The target is a DUF4783 domain-containing protein from Salinivirgaceae.

Target sequence: MLKQIGTVLLLITAFHLHSQTALEMPKKLDLGIKKGDASIVARFFNENLEMAIEGDENIYSARQAEFVLQKFFRAHKPKSFYINHQGGKTNTSYIIGTLSTENGSFKMILLLKKSDISVKIHQLRIENE

Starting nanobody, numbered sequentially: QVQLQQSGGGLVQAGGSLRLSCAASGRTSSISVSGWFRQAPGKEREFVGGISWKSGRTTYADSVRGRFTISRDDAKATVYLQMNSLKPEDTAVYYCATREKFEGAPGPFGDYIWGQGTQVTVSS

Folding the sequences together gives this model.
Amino acid sequence: MLKQIGTVLLLITAFHLHSQTALEMPKKLDLGIKKGDASIVARFFNENLEMAIEGDENIYSARQAEFVLQKFFRAHKPKSFYINHQGGKTNTSYIIGTLSTENGSFKMILLLKKSDISVKIHQLRIENE
Amino acid sequence: QVQLQQSGGGLVQAGGSLRLSCAASGRTSSISVSGWFRQAPGKEREFVGGISWKSGRTTYADSVRGRFTISRDDAKATVYLQMNSLKPEDTAVYYCATREKFEGAPGPFGDYIWGQGTQVTVSS
Repeated sequence: MLKQIGTVLLLITAFHLHSQTALEMPKKLDLGIKKGDASIVARFFNENLEMAIEGDENIYSARQAEFVLQKFFRAHKPKSFYINHQGGKTNTSYIIGTLSTENGSFKMILLLKKSDISVKIHQLRIENE
Repeated sequence: QVQLQQSGGGLVQAGGSLRLSCAASGRTSSISVSGWFRQAPGKEREFVGGISWKSGRTTYADSVRGRFTISRDDAKATVYLQMNSLKPEDTAVYYCATREKFEGAPGPFGDYIWGQGTQVTVSS
């Protein structure tokens, strides 16, 4: 009886710990990056976000950020995206990945935040490897 | 650190113009981006426009594009918002914001440093 109660408690605590892991990257966002589809990625943009390409940082509206990202993807067609590191908390995720393109590799850094409704990109950085 | 002091603003009739200033002091060489935001009574703070300190490229919200212009004076570490063809809908408290350069290890970007705010009132 005591051993069975201990087993249930372990399962409950493990479940609670698992439910408090970092905010996961949405599968559709990952697909949008891998396909180089700026319109899919832009569905996750916050109303405004910080975006930096090769150290040139600015604050963009979602629409302007989509245009900038589309230009980048046209110049550097993605082949694969590999997540090197993911950290954060229940409502926040900080993602570092390698974007391999037809003409170079890039470090891609995303800050994701979850609101009551959805997951949004608040920061996007792309740097040459 | 970096401190921001705003100036300009006031009351203007619809169709008029105003110029806001945002002077930075302290470690101004660390600034990477500046922006203008506004907040009308009872509404969320909204983006107006931004400027890169590296390239000088400007960006604008759709609601102000073509009417507002952001510029900077590197020597004075000052950013300006020139507001033309003002509408009653532009009535708000306007805030400048800056962020320092992202440096080193992977992690969240730094927080914005905010100016004190400047009231702009556009009457019909």

All structures and binding outcomes here are computer predictions, not measurements.

How do the binder substitutions Gly35 to Leu (CDR1) and Thr58 to Asn (CDR2) affect recognition of the target?

Result: Predicted recognition suffers greatly, so the starting design remains the reference. Leu35 rests against target Ile59, which glycine only grazed, while Asn58 loses threonine's faint contact with target Asn58. Binder Val33 and Phe37 leave target Ile59, and binder Ile51 loses its backbone hydrogen bond to target Asn58. Leucine may crowd its neighbours away.

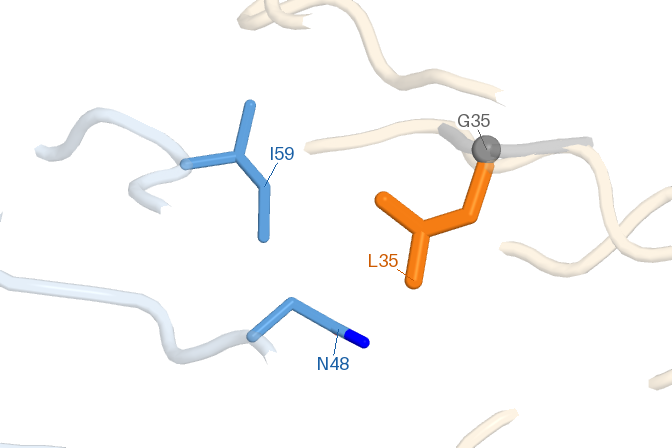
Gly35 to Leu near target Asn48 and Ile59, old binder overlaid on the new pose, with the old side chain gray, the new orange and target residues blue. In every panel, a dashed line is a polar contact in that particular model; a bond that most other predictions lack is treated as absent in the text.

Could Val33 to Ser (CDR1) and Tyr112 to Arg (CDR3) give the binder a tighter hold?

Result: Yes, the predicted hold is tighter, and this becomes the reference. Both old side chains lay against target Ile59. Ser33 keeps valine's contacts with target Glu57 and Asn58 and adds a hydrogen bond to Glu57. Arg112 forms a salt bridge with target Glu50 and a hydrogen bond to target Asn48. Polar partners plausibly suit this acidic surface, though neither substitution is tested alone.

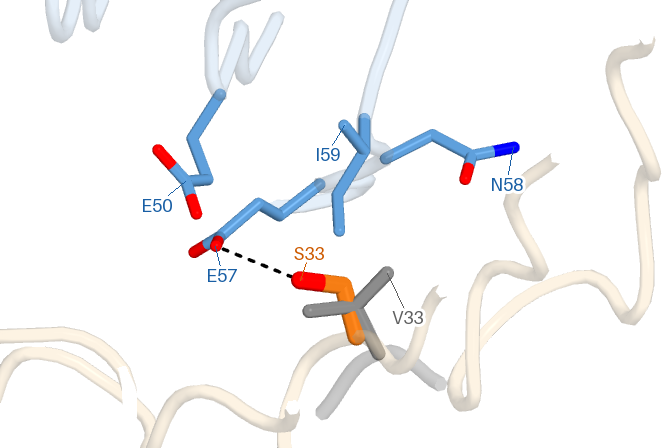
Val33 to Ser, with target Glu50, Glu57, Asn58 and Ile59.

With Ser30 to Gly (CDR1) and Thr59 to Glu (CDR2), does the binder become less sticky toward the target?

Result: No, it is predicted to become stickier, and both substitutions carry forward. Position 30 has no lasting target contact either way. Glu59 still leans on target Tyr60 but lacks threonine's hydrogen bond to the target Ile59 backbone. Some CDR3 contacts shift, but nothing clearly explains the gain.

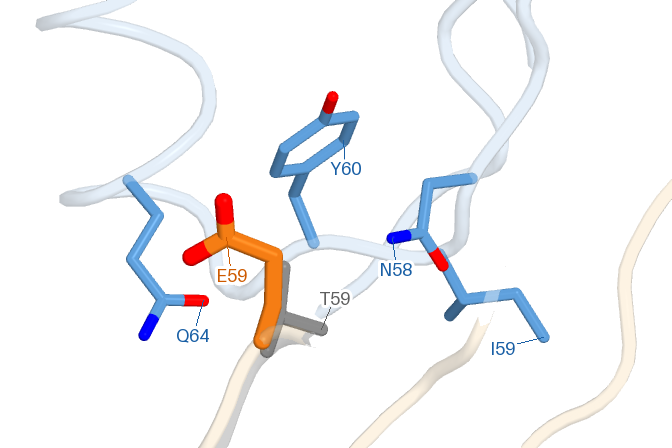
Thr59 to Glu, with target Asn58, Ile59, Tyr60 and Gln64.

What do Ser34 to Thr (CDR1) and Ser52 to Tyr (CDR2) do to binding?

Result: They severely impair predicted binding, and the reference stands. No reliable pose emerges. Ser34 only brushed target Asn58 and Ile59, whereas Ser52 hydrogen-bonded to target Asp56 and the Glu57 backbone. A large ring probably cannot fit where that small hydroxyl sat.

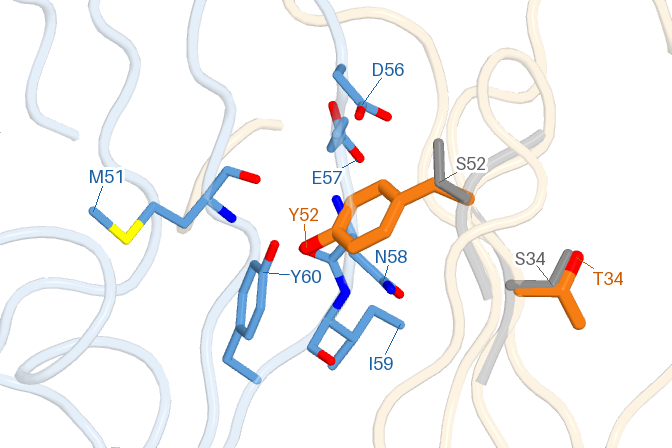
Ser52 to Tyr and Ser34 to Thr, overlaid on the earlier pose near target Asp56, Glu57, Asn58 and Ile59.

Is complex formation favoured or disfavoured by Ser33 to Gly (CDR1) and Arg99 to Lys (CDR3)?

Result: It is strongly disfavoured in the prediction, and neither is kept. The variant's placement is uncertain. Glycine lacks the hydroxyl that serine offers target Glu57. Lysine keeps the positive charge but may not reproduce arginine's salt bridge to Glu57 or its packing against target Glu50 and Gln123.

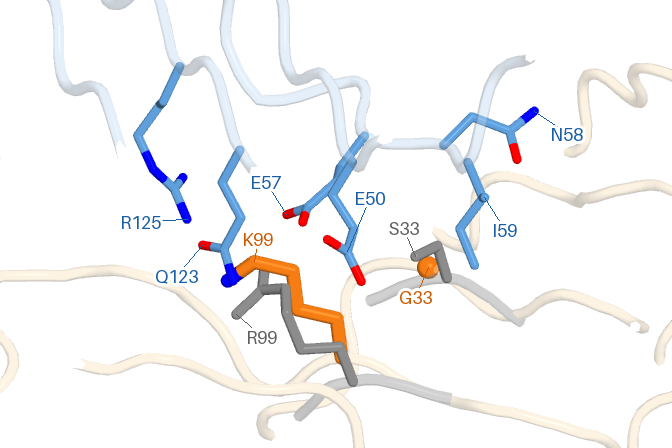
Arg99 to Lys and Ser33 to Gly, with target Glu50, Glu57, Asn58 and Gln123.

True or false: compared with the reference, Glu103 to Thr and Arg112 to Tyr, both in CDR3, change binding very little.

Result: False; predicted binding deteriorates sharply, and the pair is dropped. No dependable pose is found. Glu103 had no regular target partner, but Arg112 bonded to target Asn48 and Glu50. Losing its salt bridge is a likely cost, though perhaps not the whole story, since the starting design docked with tyrosine here.

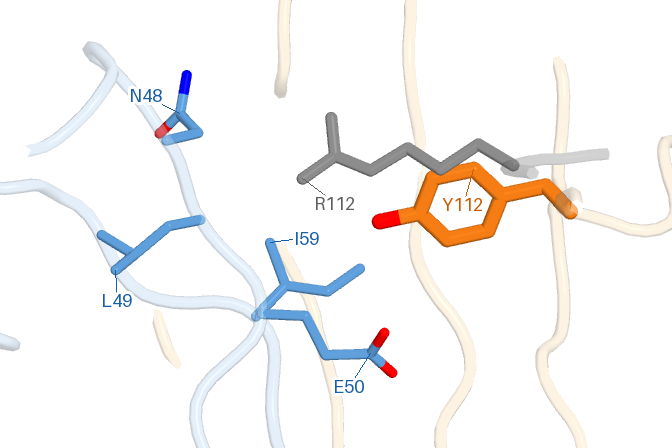
Arg112 to Tyr, with target Asn48, Leu49, Glu50 and Ile59.

How is recognition affected by Ser52 to Met and Lys54 to Gln, both in CDR2?

Result: Predicted recognition falls steeply, leaving the reference in place. The binder has no convincing pose. Methionine cannot replace serine's hydrogen bonds to target Asp56 and Glu57. Lys54 bonded to the target Glu54 backbone and lay against Asp56, so glutamine also removes a positive charge beside an acidic loop.

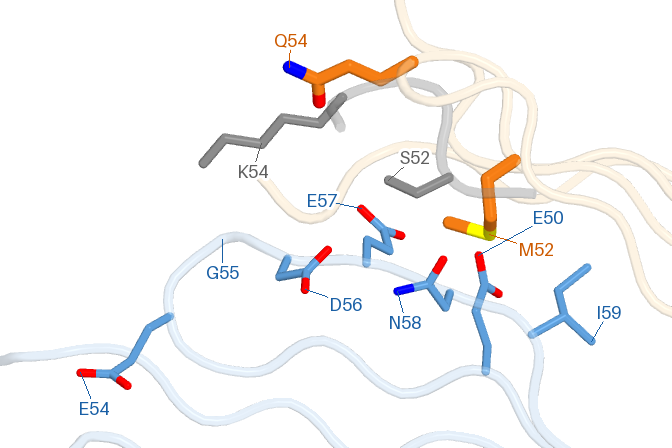
Ser52 to Met and Lys54 to Gln, with target Glu54, Gly55, Asp56 and Glu57.

Could Ser55 to Ala (CDR2) and Asp111 to Gly (CDR3) tighten the binder's grip?

Result: No, the modelled grip is much looser, and neither carries forward. Ser55 hydrogen-bonded to target Asp56, which alanine scarcely reaches. Gly111 loses aspartate's light contact with target Lys113. The missing hydroxyl may matter, although glycine could also make CDR3 floppier.

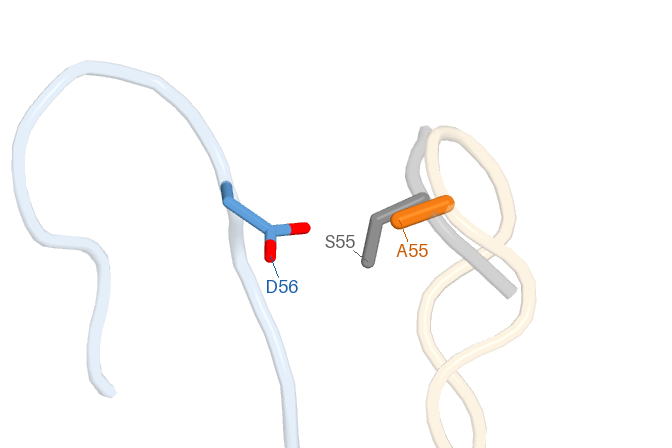
Ser55 to Ala, with target Asp56.

Do Gly50 to Asp and Ser55 to Thr, both in CDR2, make the binder less sticky?

Result: Yes, far less sticky by prediction, so the reference is unchanged. No trustworthy pose results. Gly50 skimmed target Asn58 and Ile59, and aspartate would bring bulk and negative charge toward an already acidic strand. Threonine retains a hydroxyl, but its methyl group might disturb the bond Ser55 made to target Asp56.

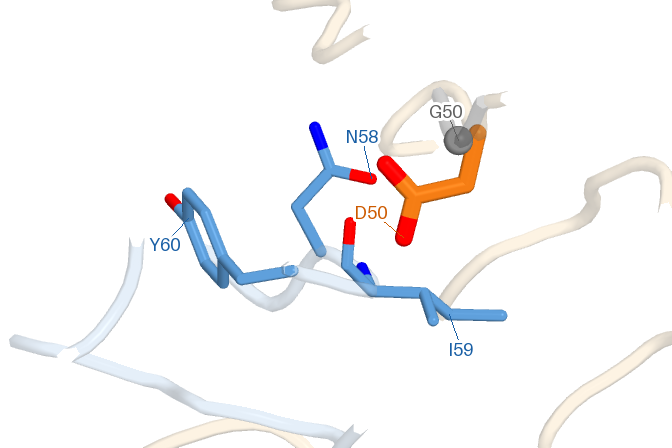
Gly50 to Asp, overlaid on the earlier pose near target Asn58, Ile59 and Tyr60.

Explain what Ser33 to Arg (CDR1) and Gly50 to Ser (CDR2) do to binding.

Result: They greatly weaken predicted binding and are discarded. The complex cannot be modelled with confidence. Arginine's charge might seem to suit target Glu57, but Ser33 sat close against that residue and target Asn58, possibly leaving no room for a long side chain. Position 50, also near Asn58, may not accept even serine.

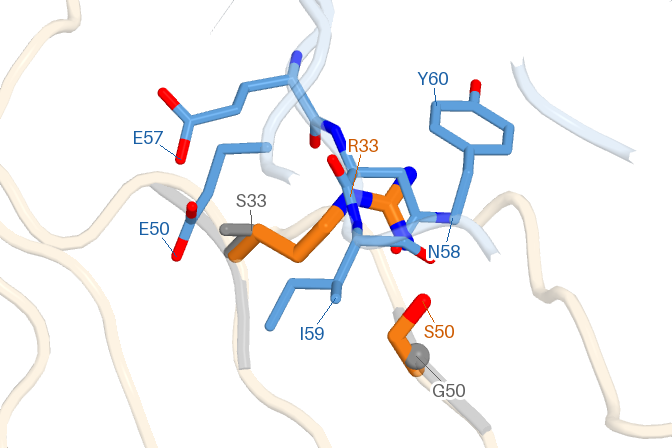
Ser33 to Arg and Gly50 to Ser, overlaid on the earlier pose near target Glu57, Asn58 and Ile59.

Do Ser33 to Arg (CDR1) and Arg112 to Gln (CDR3) favour or disfavour complex formation?

Result: They heavily disfavour it in the model, and the reference stays. The pose is again unresolved. Arg33 replaces the compact hydrogen-bond partner of target Glu57, while neutral Gln112 cannot form arginine's salt bridge with target Glu50. Both Arg33 variants fare badly, which suggests crowding without proving it.

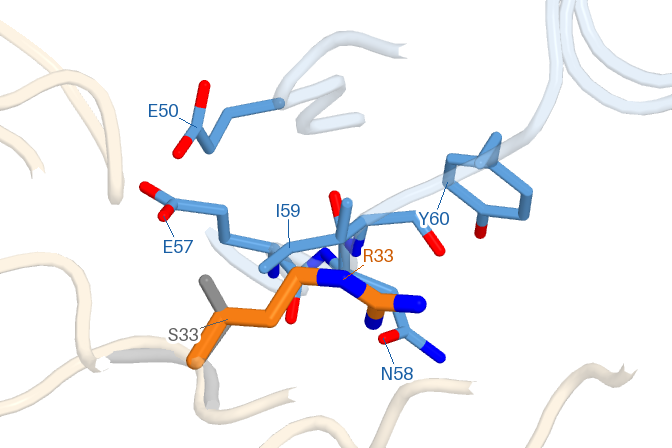
Ser33 to Arg, overlaid on the earlier pose near target Glu50, Glu57, Asn58 and Ile59.

True or false: Ser34 to His (CDR1) and Ser52 to Pro (CDR2) leave binding about the same.

Result: False; predicted binding is far worse, and both are set aside. No credible pose appears. Histidine adds bulk where Ser34 just reached target Asn58 and Ile59. Proline removes the hydroxyl facing target Asp56 and Glu57 and constrains the backbone. Like tyrosine and methionine, it may be unable to stand in for a small hydrogen-bond donor.

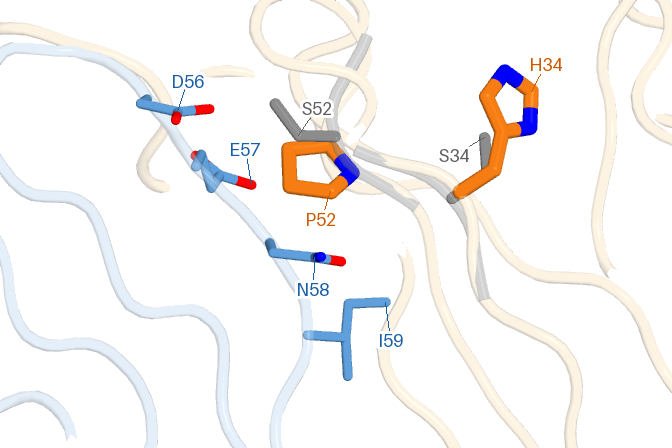
Ser52 to Pro and Ser34 to His, overlaid on the earlier pose near target Asp56, Glu57, Asn58 and Ile59.

What effect do Ser34 to Thr (CDR1) and Glu59 to Thr (CDR2) have on recognition?

Result: Predicted recognition improves, making this the reference. Thr59 restores the hydrogen bond to the target Ile59 backbone and keeps the contact with target Tyr60. Thr34, like serine, only grazes Ile59. The restored bond may help, though it is not isolated. Since Thr34 is tolerated here, Tyr52 looks the likelier cause of their earlier joint setback.

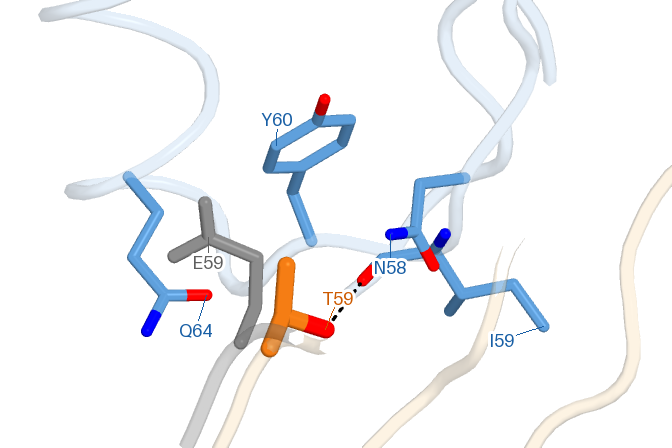
Glu59 to Thr, with target Asn58, Ile59, Tyr60 and Gln64.

Could Arg99 to Trp and Asp111 to Tyr, both in CDR3, give a tighter hold?

Result: No, the computed hold is much looser, and the reference is retained. In that reference, Arg99 forms a salt bridge with target Glu50, and Asp111 with target Lys113. Trp99 lies against target Glu50 and Gln123, while Tyr111 finds no stable partner. Aromatic bulk apparently does not repay the lost charge pairing.

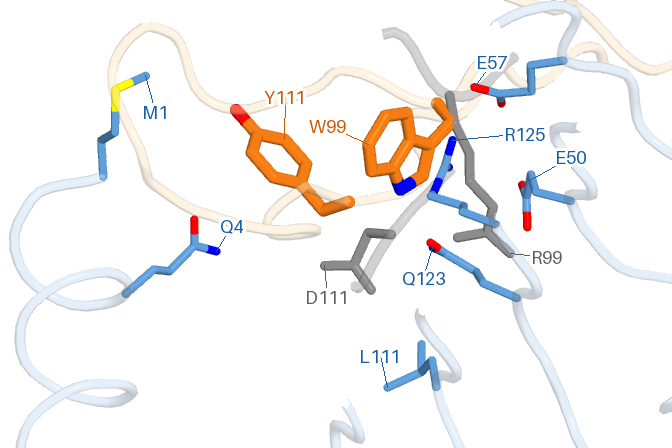
Arg99 to Trp and Asp111 to Tyr, with target Glu50, Glu57, Leu111 and Gln123.

With Ala97 to Phe and Pro106 to Gln, both in CDR3, is the binder less sticky?

Result: Yes, it is predicted to be much less sticky, and neither is adopted. Phe97 presses on target Glu50 and Ile59, where alanine just brushed Ile59. Gln106 loses proline's contact with target Ile109. Binder Asp111 also loses its bridge to target Lys113, and binder Arg112 its bond to target Asn48, suggesting that CDR3 is displaced.

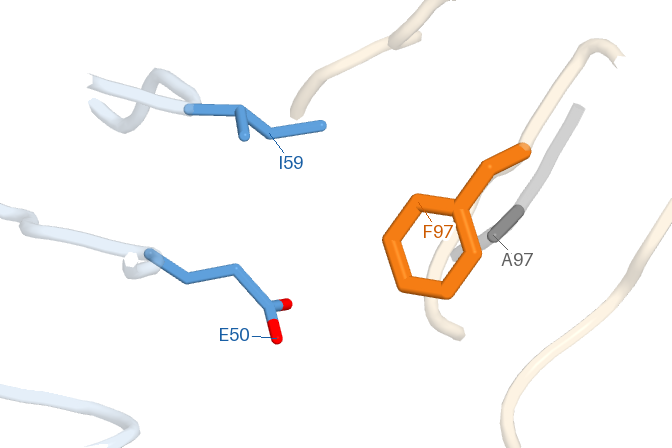
Ala97 to Phe, with target Glu50 and Ile59.

The best design carries Ser30 to Gly, Val33 to Ser, Ser34 to Thr and Tyr112 to Arg. Its interface is modelled confidently, and its predicted binding is far better than the start's.

Final sequence: QVQLQQSGGGLVQAGGSLRLSCAASGRTSGISSTGWFRQAPGKEREFVGGISWKSGRTTYADSVRGRFTISRDDAKATVYLQMNSLKPEDTAVYYCATREKFEGAPGPFGDRIWGQGTQVTVSS

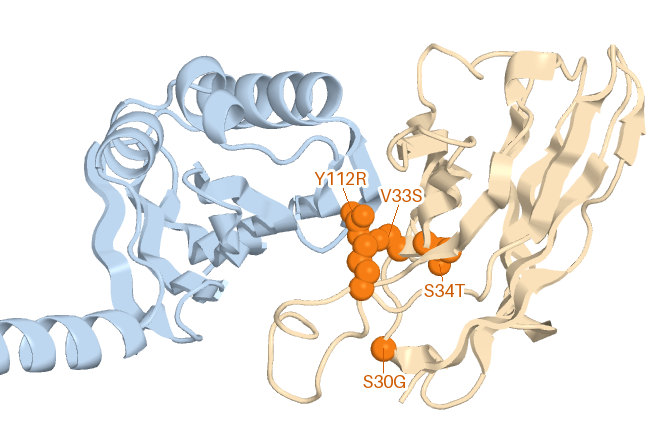
The whole final complex, with the target pale blue, the binder pale orange and side chains that differ from the start as orange spheres.

The predictions favour small hydroxyl side chains along the target strand from Asp56 to Tyr60: binder Ser33 for Glu57, Ser52 and Ser55 for Asp56, and Thr59 for the Ile59 backbone, although glutamate is tolerated at binder position 59. Binder Lys54 reaches the target Glu54 backbone, and framework Phe47 covers target Ile59 and Tyr60. In CDR3, they favour complementary charges, with Arg99 and Arg112 facing target Glu50 and Asp111 facing target Lys113, alongside Pro106 against target Ile109.

As the substitutions come in pairs, individual preferences remain inferences. Still, the predictions argue against enlarging binder positions 35, 50, 52 and 97, placing a long side chain at 33, or giving up the serine hydroxyls and CDR3 salt bridges.